# Tuning an antibody against a bacterial ester cyclase

Target, a bacterial ester cyclase: MTGTEVSGHDEAEALKSVVRRNTEQVQGQGDFALFEELFADDFVDHTPQPGTTPDKAGVLVLYKRLRGAFPDFRPEIHWQTVDAGIVTTFKTYHGTHLGEFLGIAATGRVIQFETVDAMRVRDGRITDHWGVANLYSVLQQLGQLPNP

Starting antibody Fv: VH: DVQLQESGPSLVKPSQTLSLTCSVTGDLDPYFNFSWIRKFPGNRLEYMGYVFLFGITNYNPSLKSRISITRDTSKNQYYLDLNSVTTEDTATYYCANGAGEYWGQGTLVTVSA VL: DIVLTQSPATLSVTPGNSVSLSCRASQSIEKALHWYQQKSHESPRLLIKAATERDSGIPSRFSGSGSGTDFTLSINSVETEDFGMYFCQQNYNRNRTFGGGTKLEIK

Structure prediction before any mutation:
Amino acid sequence: MTGTEVSGHDEAEALKSVVRRNTEQVQGQGDFALFEELFADDFVDHTPQPGTTPDKAGVLVLYKRLRGAFPDFRPEIHWQTVDAGIVTTFKTYHGTHLGEFLGIAATGRVIQFETVDAMRVRDGRITDHWGVANLYSVLQQLGQLPNP
Amino acid sequence: DVQLQESGPSLVKPSQTLSLTCSVTGDLDPYFNFSWIRKFPGNRLEYMGYVFLFGITNYNPSLKSRISITRDTSKNQYYLDLNSVTTEDTATYYCANGAGEYWGQGTLVTVSA
Amino acid sequence: DIVLTQSPATLSVTPGNSVSLSCRASQSIEKALHWYQQKSHESPRLLIKAATERDSGIPSRFSGSGSGTDFTLSINSVETEDFGMYFCQQNYNRNRTFGGGTKLEIK
Repeated sequence: MTGTEVSGHDEAEALKSVVRRNTEQVQGQGDFALFEELFADDFVDHTPQPGTTPDKAGVLVLYKRLRGAFPDFRPEIHWQTVDAGIVTTFKTYHGTHLGEFLGIAATGRVIQFETVDAMRVRDGRITDHWGVANLYSVLQQLGQLPNP
Repeated sequence: DVQLQESGPSLVKPSQTLSLTCSVTGDLDPYFNFSWIRKFPGNRLEYMGYVFLFGITNYNPSLKSRISITRDTSKNQYYLDLNSVTTEDTATYYCANGAGEYWGQGTLVTVSA
Repeated sequence: DIVLTQSPATLSVTPGNSVSLSCRASQSIEKALHWYQQKSHESPRLLIKAATERDSGIPSRFSGSGSGTDFTLSINSVETEDFGMYFCQQNYNRNRTFGGGTKLEIK
């Protein structure tokens, strides 16, 4: 637990900080000037949402959809891990459904759902994304799924 | 720009199945929730049901035993089948997206012997 | 089923005057209430979504208010093109329903 491991810990925390700034400031606060700074121009989304392109423009569309559907959108990070330059983040998204989401007109319901994403960070910029979200729970909370 | 258009018969006999098609052109969000609505004589609107993400459907309970809403994503077409019709099913039938932003022009279907 | 009751059934107004149309829900639907206009021989047109939000391209003379069970569509300075039917609709749950409508006609 000497200087070499401390240096590796500081590198891991710097990588986590890039992703945390994206989650909290870009997604949570709508700082899209910071979005342009944090995402590499050659960024690739390996799990793009349907109807978005697998690039930086596609992520921007998704982030604007989330904030439009949930004007009070708030990400809550629970934990992050780092391996080989990839930051994995487990979080809960919170919001009030006040705009269209998933083809569903606003309901006024308060919702929350879990996501896990993995983002590669290189030279202080996000270059790759993989992610999953608990969308089935969202549809249930919005009252849009039939009961068994 | 999104455009929706209903097509199908304008006259159906009692006890038959009413089958309508909604054809869609333009840039649709793949999360598009797609609906059938009808307007009765006397200006009453009834939400019949919808087909949702991945083919999940929800039907008006008063129609549940008679209605089927399906889709063909390769043709951008959505279908309504209403079984065992009676004269009380005479209405103008509309297709629309689930958020209600885009509507077809409507098609009058008369159920008569 | 969530029942939406619109009143009045018919509302006569002189162009230039303002009106309010009422929609009441049989239970709380929070803000999941939407307003449509339908003129003769036309398809319904979305006016107001989520009780208060004008849809794109809707004139500012249309406004919506309310939450829970009581909702109002207001039209400031009614114009001749505003005459027709007005419907409220809820999507609070999957069993979506319309109100019975209010006919807005020239006085």

The antibody sits mainly on the target's loops around E100–T107 and G143–P146, and also reaches Q49–G51, helical R65 and strand residue R109. Antibody residues carry H: (heavy) or L: (light) and are numbered sequentially along each chain; target residues have no prefix. All structures and binding effects here are computed and would need experimental confirmation. Each candidate is compared with the template, the best design so far.

## H:A99I/L:A50M

Problem: Is H:A99I/L:A50M predicted to be better, worse or a tie?

Solution: Far worse. In the template, H:A99 in CDR-H3 rests against E100 and A105, and L:A50 in CDR-L2 against A106. The candidate has no reliable pose. Larger side chains may crowd this loop, though neither replacement can be blamed individually.

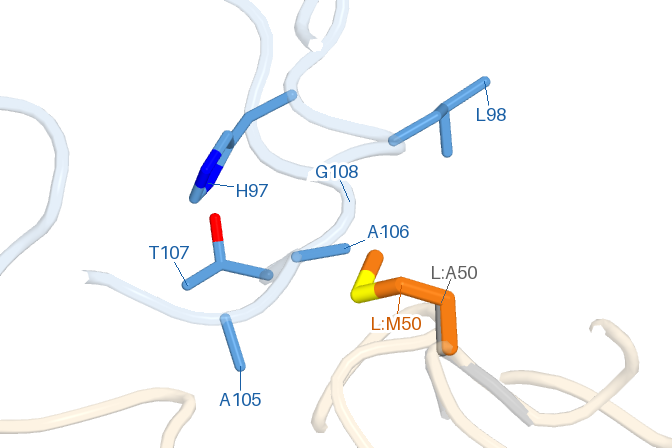
L:A50M, overlaid on the earlier pose near A105, A106 and T107, with the old side chain gray, the new one orange and target residues blue. Only one of the repeated predictions is pictured each time, with dashes for its possible hydrogen bonds; only those that persist from model to model count as bonds in the text.

## L:H34E/L:R94V

Problem: Does L:H34E/L:R94V improve or worsen predicted binding?

Solution: It worsens it. Histidine and glutamate at L:34 both only graze A105 and A106. In CDR-L3, L:R94 packs against Q144 and P146 and makes a backbone hydrogen bond with G143; valine keeps only the Q144 contact. That loss may outweigh a new bond from L:N91 to the A106 backbone, but the added negative charge could also contribute.

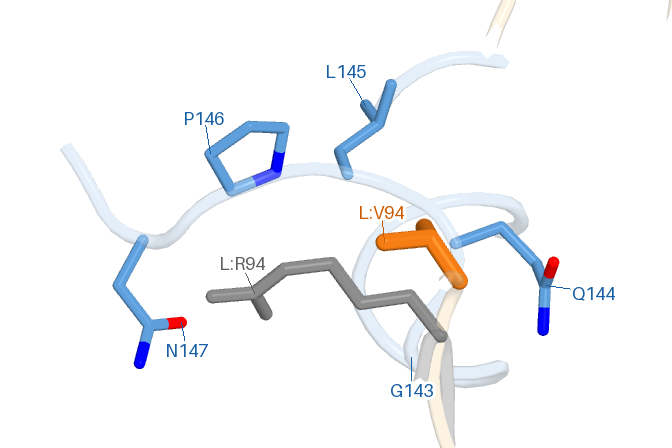
L:R94V beside G143, Q144 and P146.

## H:Y31W/L:R96Y

Problem: Does H:Y31W/L:R96Y weaken predicted binding?

Solution: No, it strengthens it. At H:31 in CDR-H1, tryptophan keeps tyrosine's packing against P50 and L102 and trades a hydrogen bond to Q49 for bonds to the backbones of P50 and G103. H:N33 also gains a bond to G103. In CDR-L3, L:Y96 preserves arginine's hydrogen bond to Q144 and adds packing there. Both rings plausibly help by combining broad surfaces with polar groups. The pair enters the template.

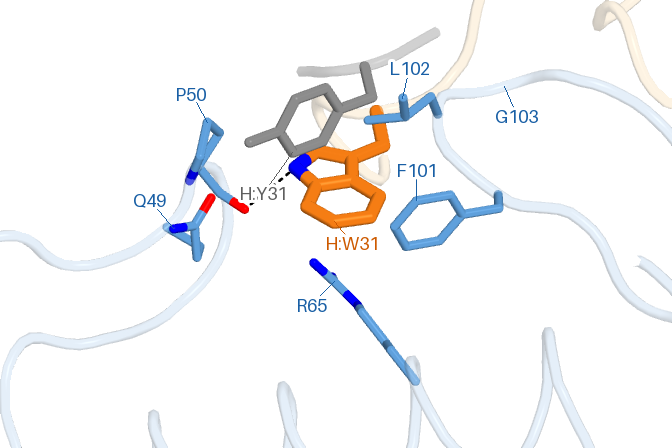
H:Y31W among Q49, P50, L102 and G103.

## H:N58L/L:N91I

Problem: Does predicted binding survive H:N58L/L:N91I intact?

Solution: No, it weakens. H:N58 in CDR-H2 brushes Q144 and P146, while leucine makes no lasting contact. L:N91 in CDR-L3 hydrogen-bonds to the A105 backbone and, through its own backbone, to Q144. Isoleucine loses both bonds and packs against A105 and T107; the L:R94–G143 bond also disappears. Extra packing, including some from H:F52 and L:E53, apparently cannot make up for these polar links.

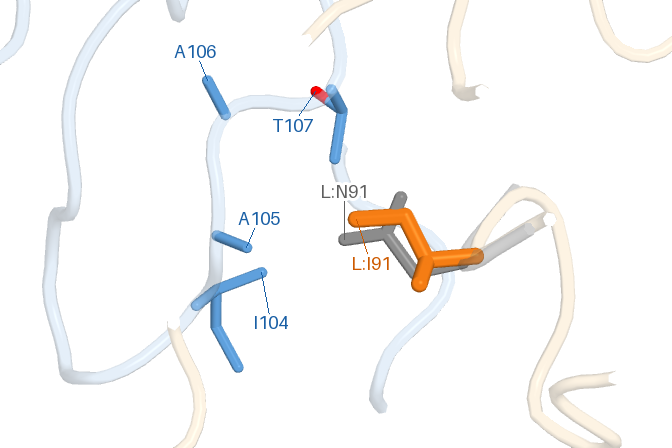
L:N91I beside A105, A106 and T107.

## H:G98A

Problem: In the prediction, is H:G98A better, worse or a tie?

Solution: A tie. Glycine and alanine at this CDR-H3 position both lie at the fringe of G103 and A105. The methyl group seems tolerated, but even with a new bond from H:N33 to the L102 backbone, the template stays.

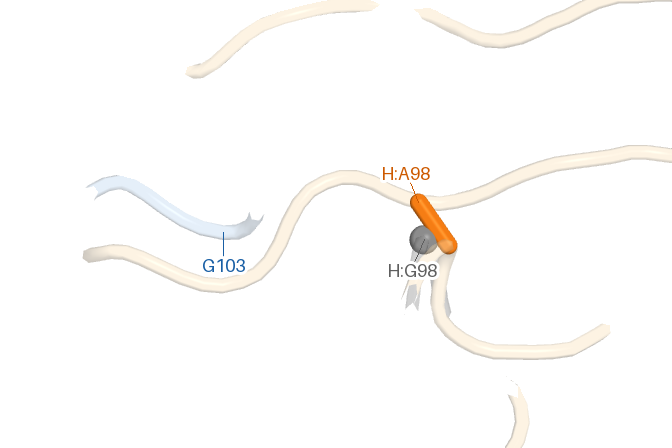
H:G98A near G103.

## L:Y92R

Problem: Should we expect L:Y92R to improve or worsen binding?

Solution: Neither; it looks neutral and is not kept. Both residues at this CDR-L3 position pack against R109 and hydrogen-bond to it through their backbone, which may explain the tolerance. Arginine brings like charges together, and L:A50 loses contact with A106, without a clear penalty.

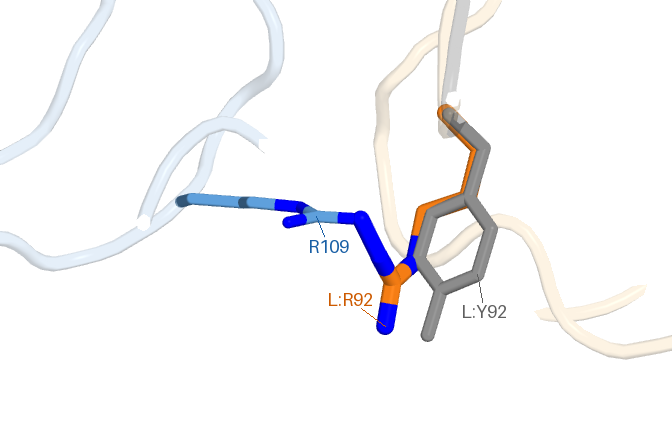
L:Y92R beside R109.

## H:F32V

Problem: Does H:F32V weaken modelled binding?

Solution: No, binding looks unaffected. H:F32 in CDR-H1 only skims E100, and valine skims E100 and G103. The ring probably contributes little to the interface, and the template is unchanged.

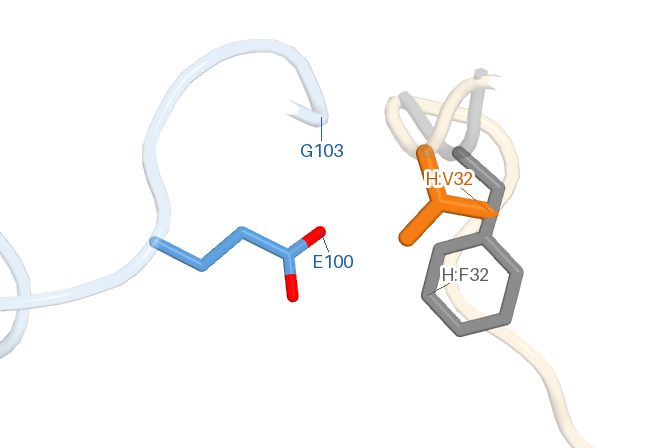
H:F32V near E100 and G103.

## L:A32S

Problem: Is binding predicted to survive L:A32S intact?

Solution: Yes, intact, with no clear gain. L:A32 in CDR-L1 packs against T107 and shares a backbone hydrogen bond with it. Serine also packs there and bonds to the T107 backbone, while L:K49 picks up A106. Either small residue seems to fit, and alanine stays.

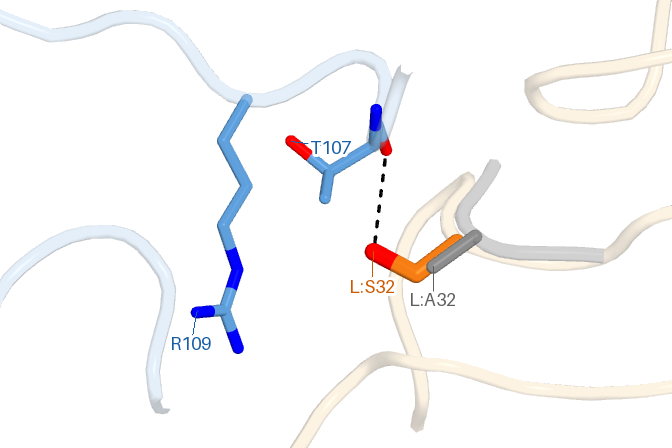
L:A32S beside T107 and R109.

## H:W31L/L:Y96L

Problem: Which label fits the prediction for H:W31L/L:Y96L: better, worse or tie?

Solution: Worse. Leucine at H:31 keeps P50 packing but loses L102 and the hydrogen bonds to P50 and G103. Leucine at L:96 scarcely reaches Q144, which tyrosine both bonds to and packs against. L:K49 gains contact with A106, but hydrophobicity alone seems a poor substitute for these two rings.

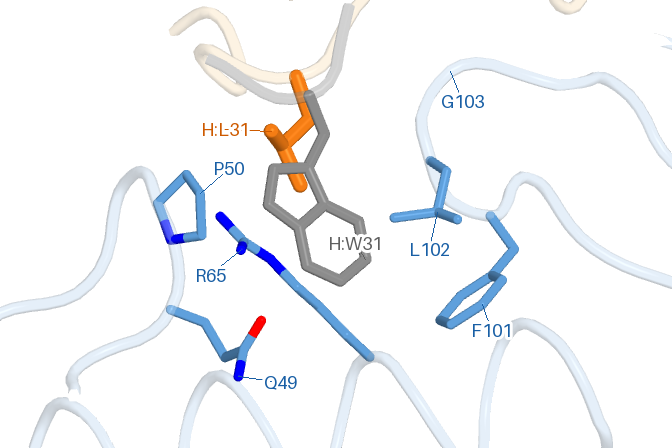
H:W31L among P50, L102 and G103.

## H:P30V/H:I56F

Problem: Does H:P30V/H:I56F improve or worsen computed binding?

Solution: Neither; it looks neutral. In CDR-H1, valine adds P50 to proline's contact with G51. In CDR-H2, phenylalanine reaches L145, which isoleucine does not steadily touch in this template. More contact does not always bring a gain, and the pair is set aside.

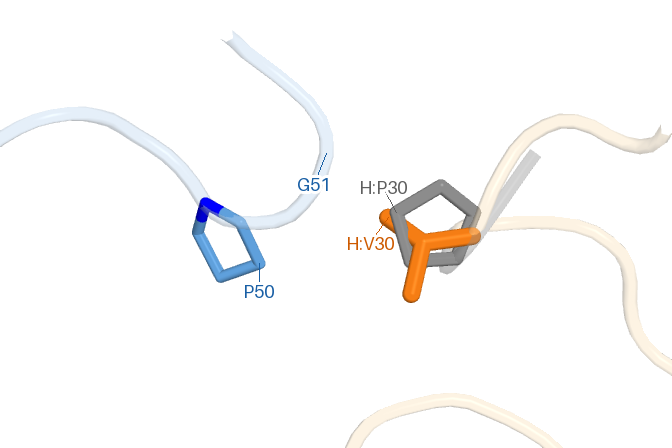
H:P30V beside P50 and G51.

## L:R94W

Problem: Is L:R94W expected to weaken binding?

Solution: No, it is expected to strengthen it. Tryptophan retains arginine's backbone bond with G143 and packing against Q144 and P146, and adds L145. H:N58 now packs against P146, although H:Y50 loses a hydrogen bond to Q144. A broad ring probably covers this partly nonpolar loop better than arginine or the short valine tried earlier. L:W94 joins the template.

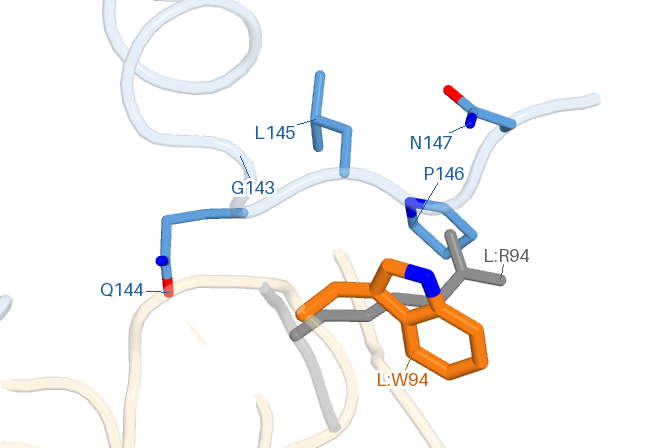
L:R94W beside G143, Q144, L145 and P146.

## H:L53H

Problem: Does modelled binding survive H:L53H intact?

Solution: Yes, and it improves, so the template takes H:H53. Leucine at this CDR-H2 position grazes L102, whereas histidine has no consistent target contact. Neighbouring H:F54 gains packing against L139, while H:A99 loses E100 and L:A50 loses A106. These contacts do not clearly explain the gain.

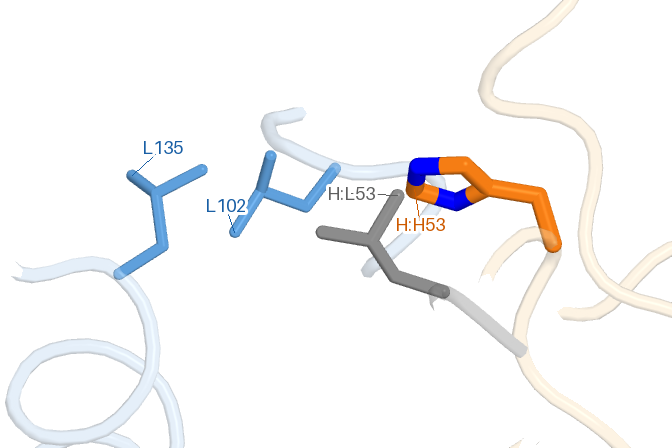
H:L53H near L102 and L135.

## H:N33H/H:F52W

Problem: Is the prediction for H:N33H/H:F52W better, worse or a tie?

Solution: Worse. H:N33 in CDR-H1 hydrogen-bonds to the backbones of L102 and G103; histidine loses both bonds and packs against I104 instead of G103. In CDR-H2, tryptophan adds L102 to phenylalanine's contacts with I104 and L139, while H:I56 loses L145. The missing bonds are a likely cause, though the bulkier ring may share the blame.

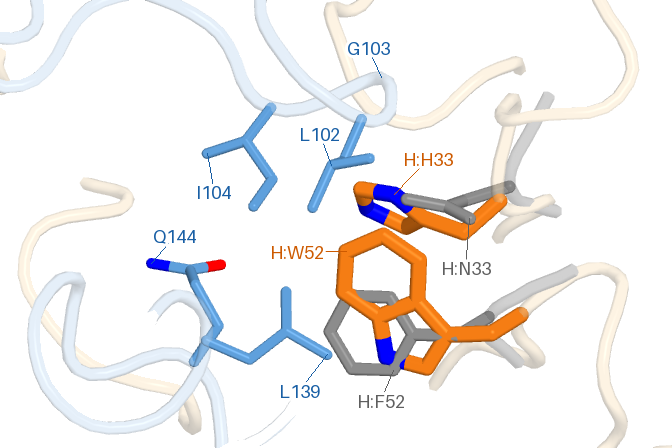
H:N33H/H:F52W around L102, G103, I104 and L139.

## H:F34W/L:E30S

Problem: Does H:F34W/L:E30S improve or worsen expected binding?

Solution: It improves it, and both replacements are kept. Neither ring at H:34 steadily touches the target. In CDR-L1, L:E30 only brushes T107–R109, whereas serine packs against G108 and hydrogen-bonds to its backbone. Elsewhere, H:W31 trades P50 for L62, H:H53 reaches L102, H:F52 loses L139 and H:I56 loses L145. Serine's close fit is a plausible explanation, but H:W34 could act indirectly.

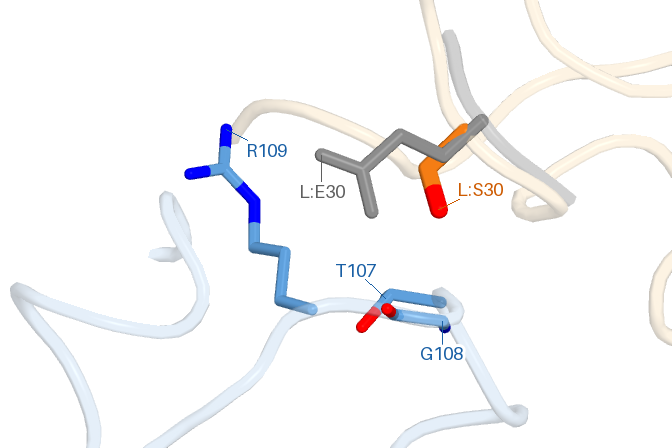
L:E30S beside T107, G108 and R109.

## What the target favors

The best design carries H:Y31W/H:F34W/H:L53H/L:E30S/L:R94W/L:R96Y. It is predicted to bind far better than the start, with a confidently modelled interface.

Final sequence: VH: DVQLQESGPSLVKPSQTLSLTCSVTGDLDPWFNWSWIRKFPGNRLEYMGYVFHFGITNYNPSLKSRISITRDTSKNQYYLDLNSVTTEDTATYYCANGAGEYWGQGTLVTVSA VL: DIVLTQSPATLSVTPGNSVSLSCRASQSISKALHWYQQKSHESPRLLIKAATERDSGIPSRFSGSGSGTDFTLSINSVETEDFGMYFCQQNYNWNYTFGGGTKLEIK

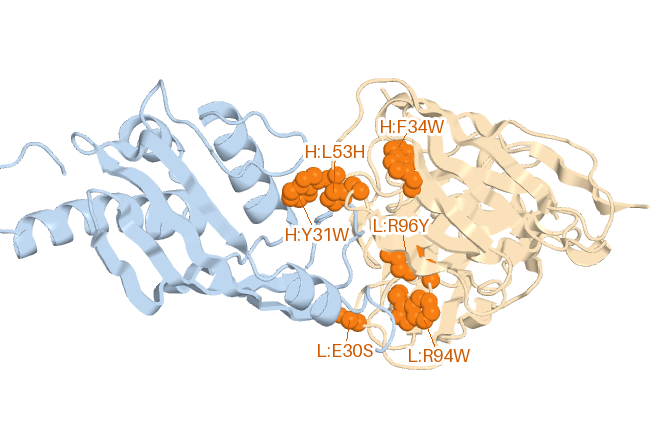
The final complex, with the target pale blue, the antibody pale orange and side chains that differ from the start as orange spheres.

The predictions favor large aromatics at three positions: H:W31, which ends up against L62, R65, F101 and L102; L:W94 across Q144–P146; and L:Y96, whose hydroxyl suits Q144. The clearest evidence is for L:W94, which is tested alone. H:F52, H:H53 and H:F54 cover the nonpolar I104, L102 and L139, respectively.

They also favor compact polar side chains facing the target's backbone: H:N33 at L102 and G103, L:N91 at A105, H:N58 at Q144 and L:S30 at G108. H:D29 holds a salt bridge with R65 in both the starting and final designs, though it is never varied. L:32 accepts alanine or serine, and L:92 tyrosine or arginine.

The models argue against enlarging H:A99 and L:A50 together, shrinking the side chains at H:31, L:94 and L:96, and trading hydrogen bonds at H:N33 or L:N91 for packing. Each warning comes from paired replacements, so the cost at any single position remains uncertain.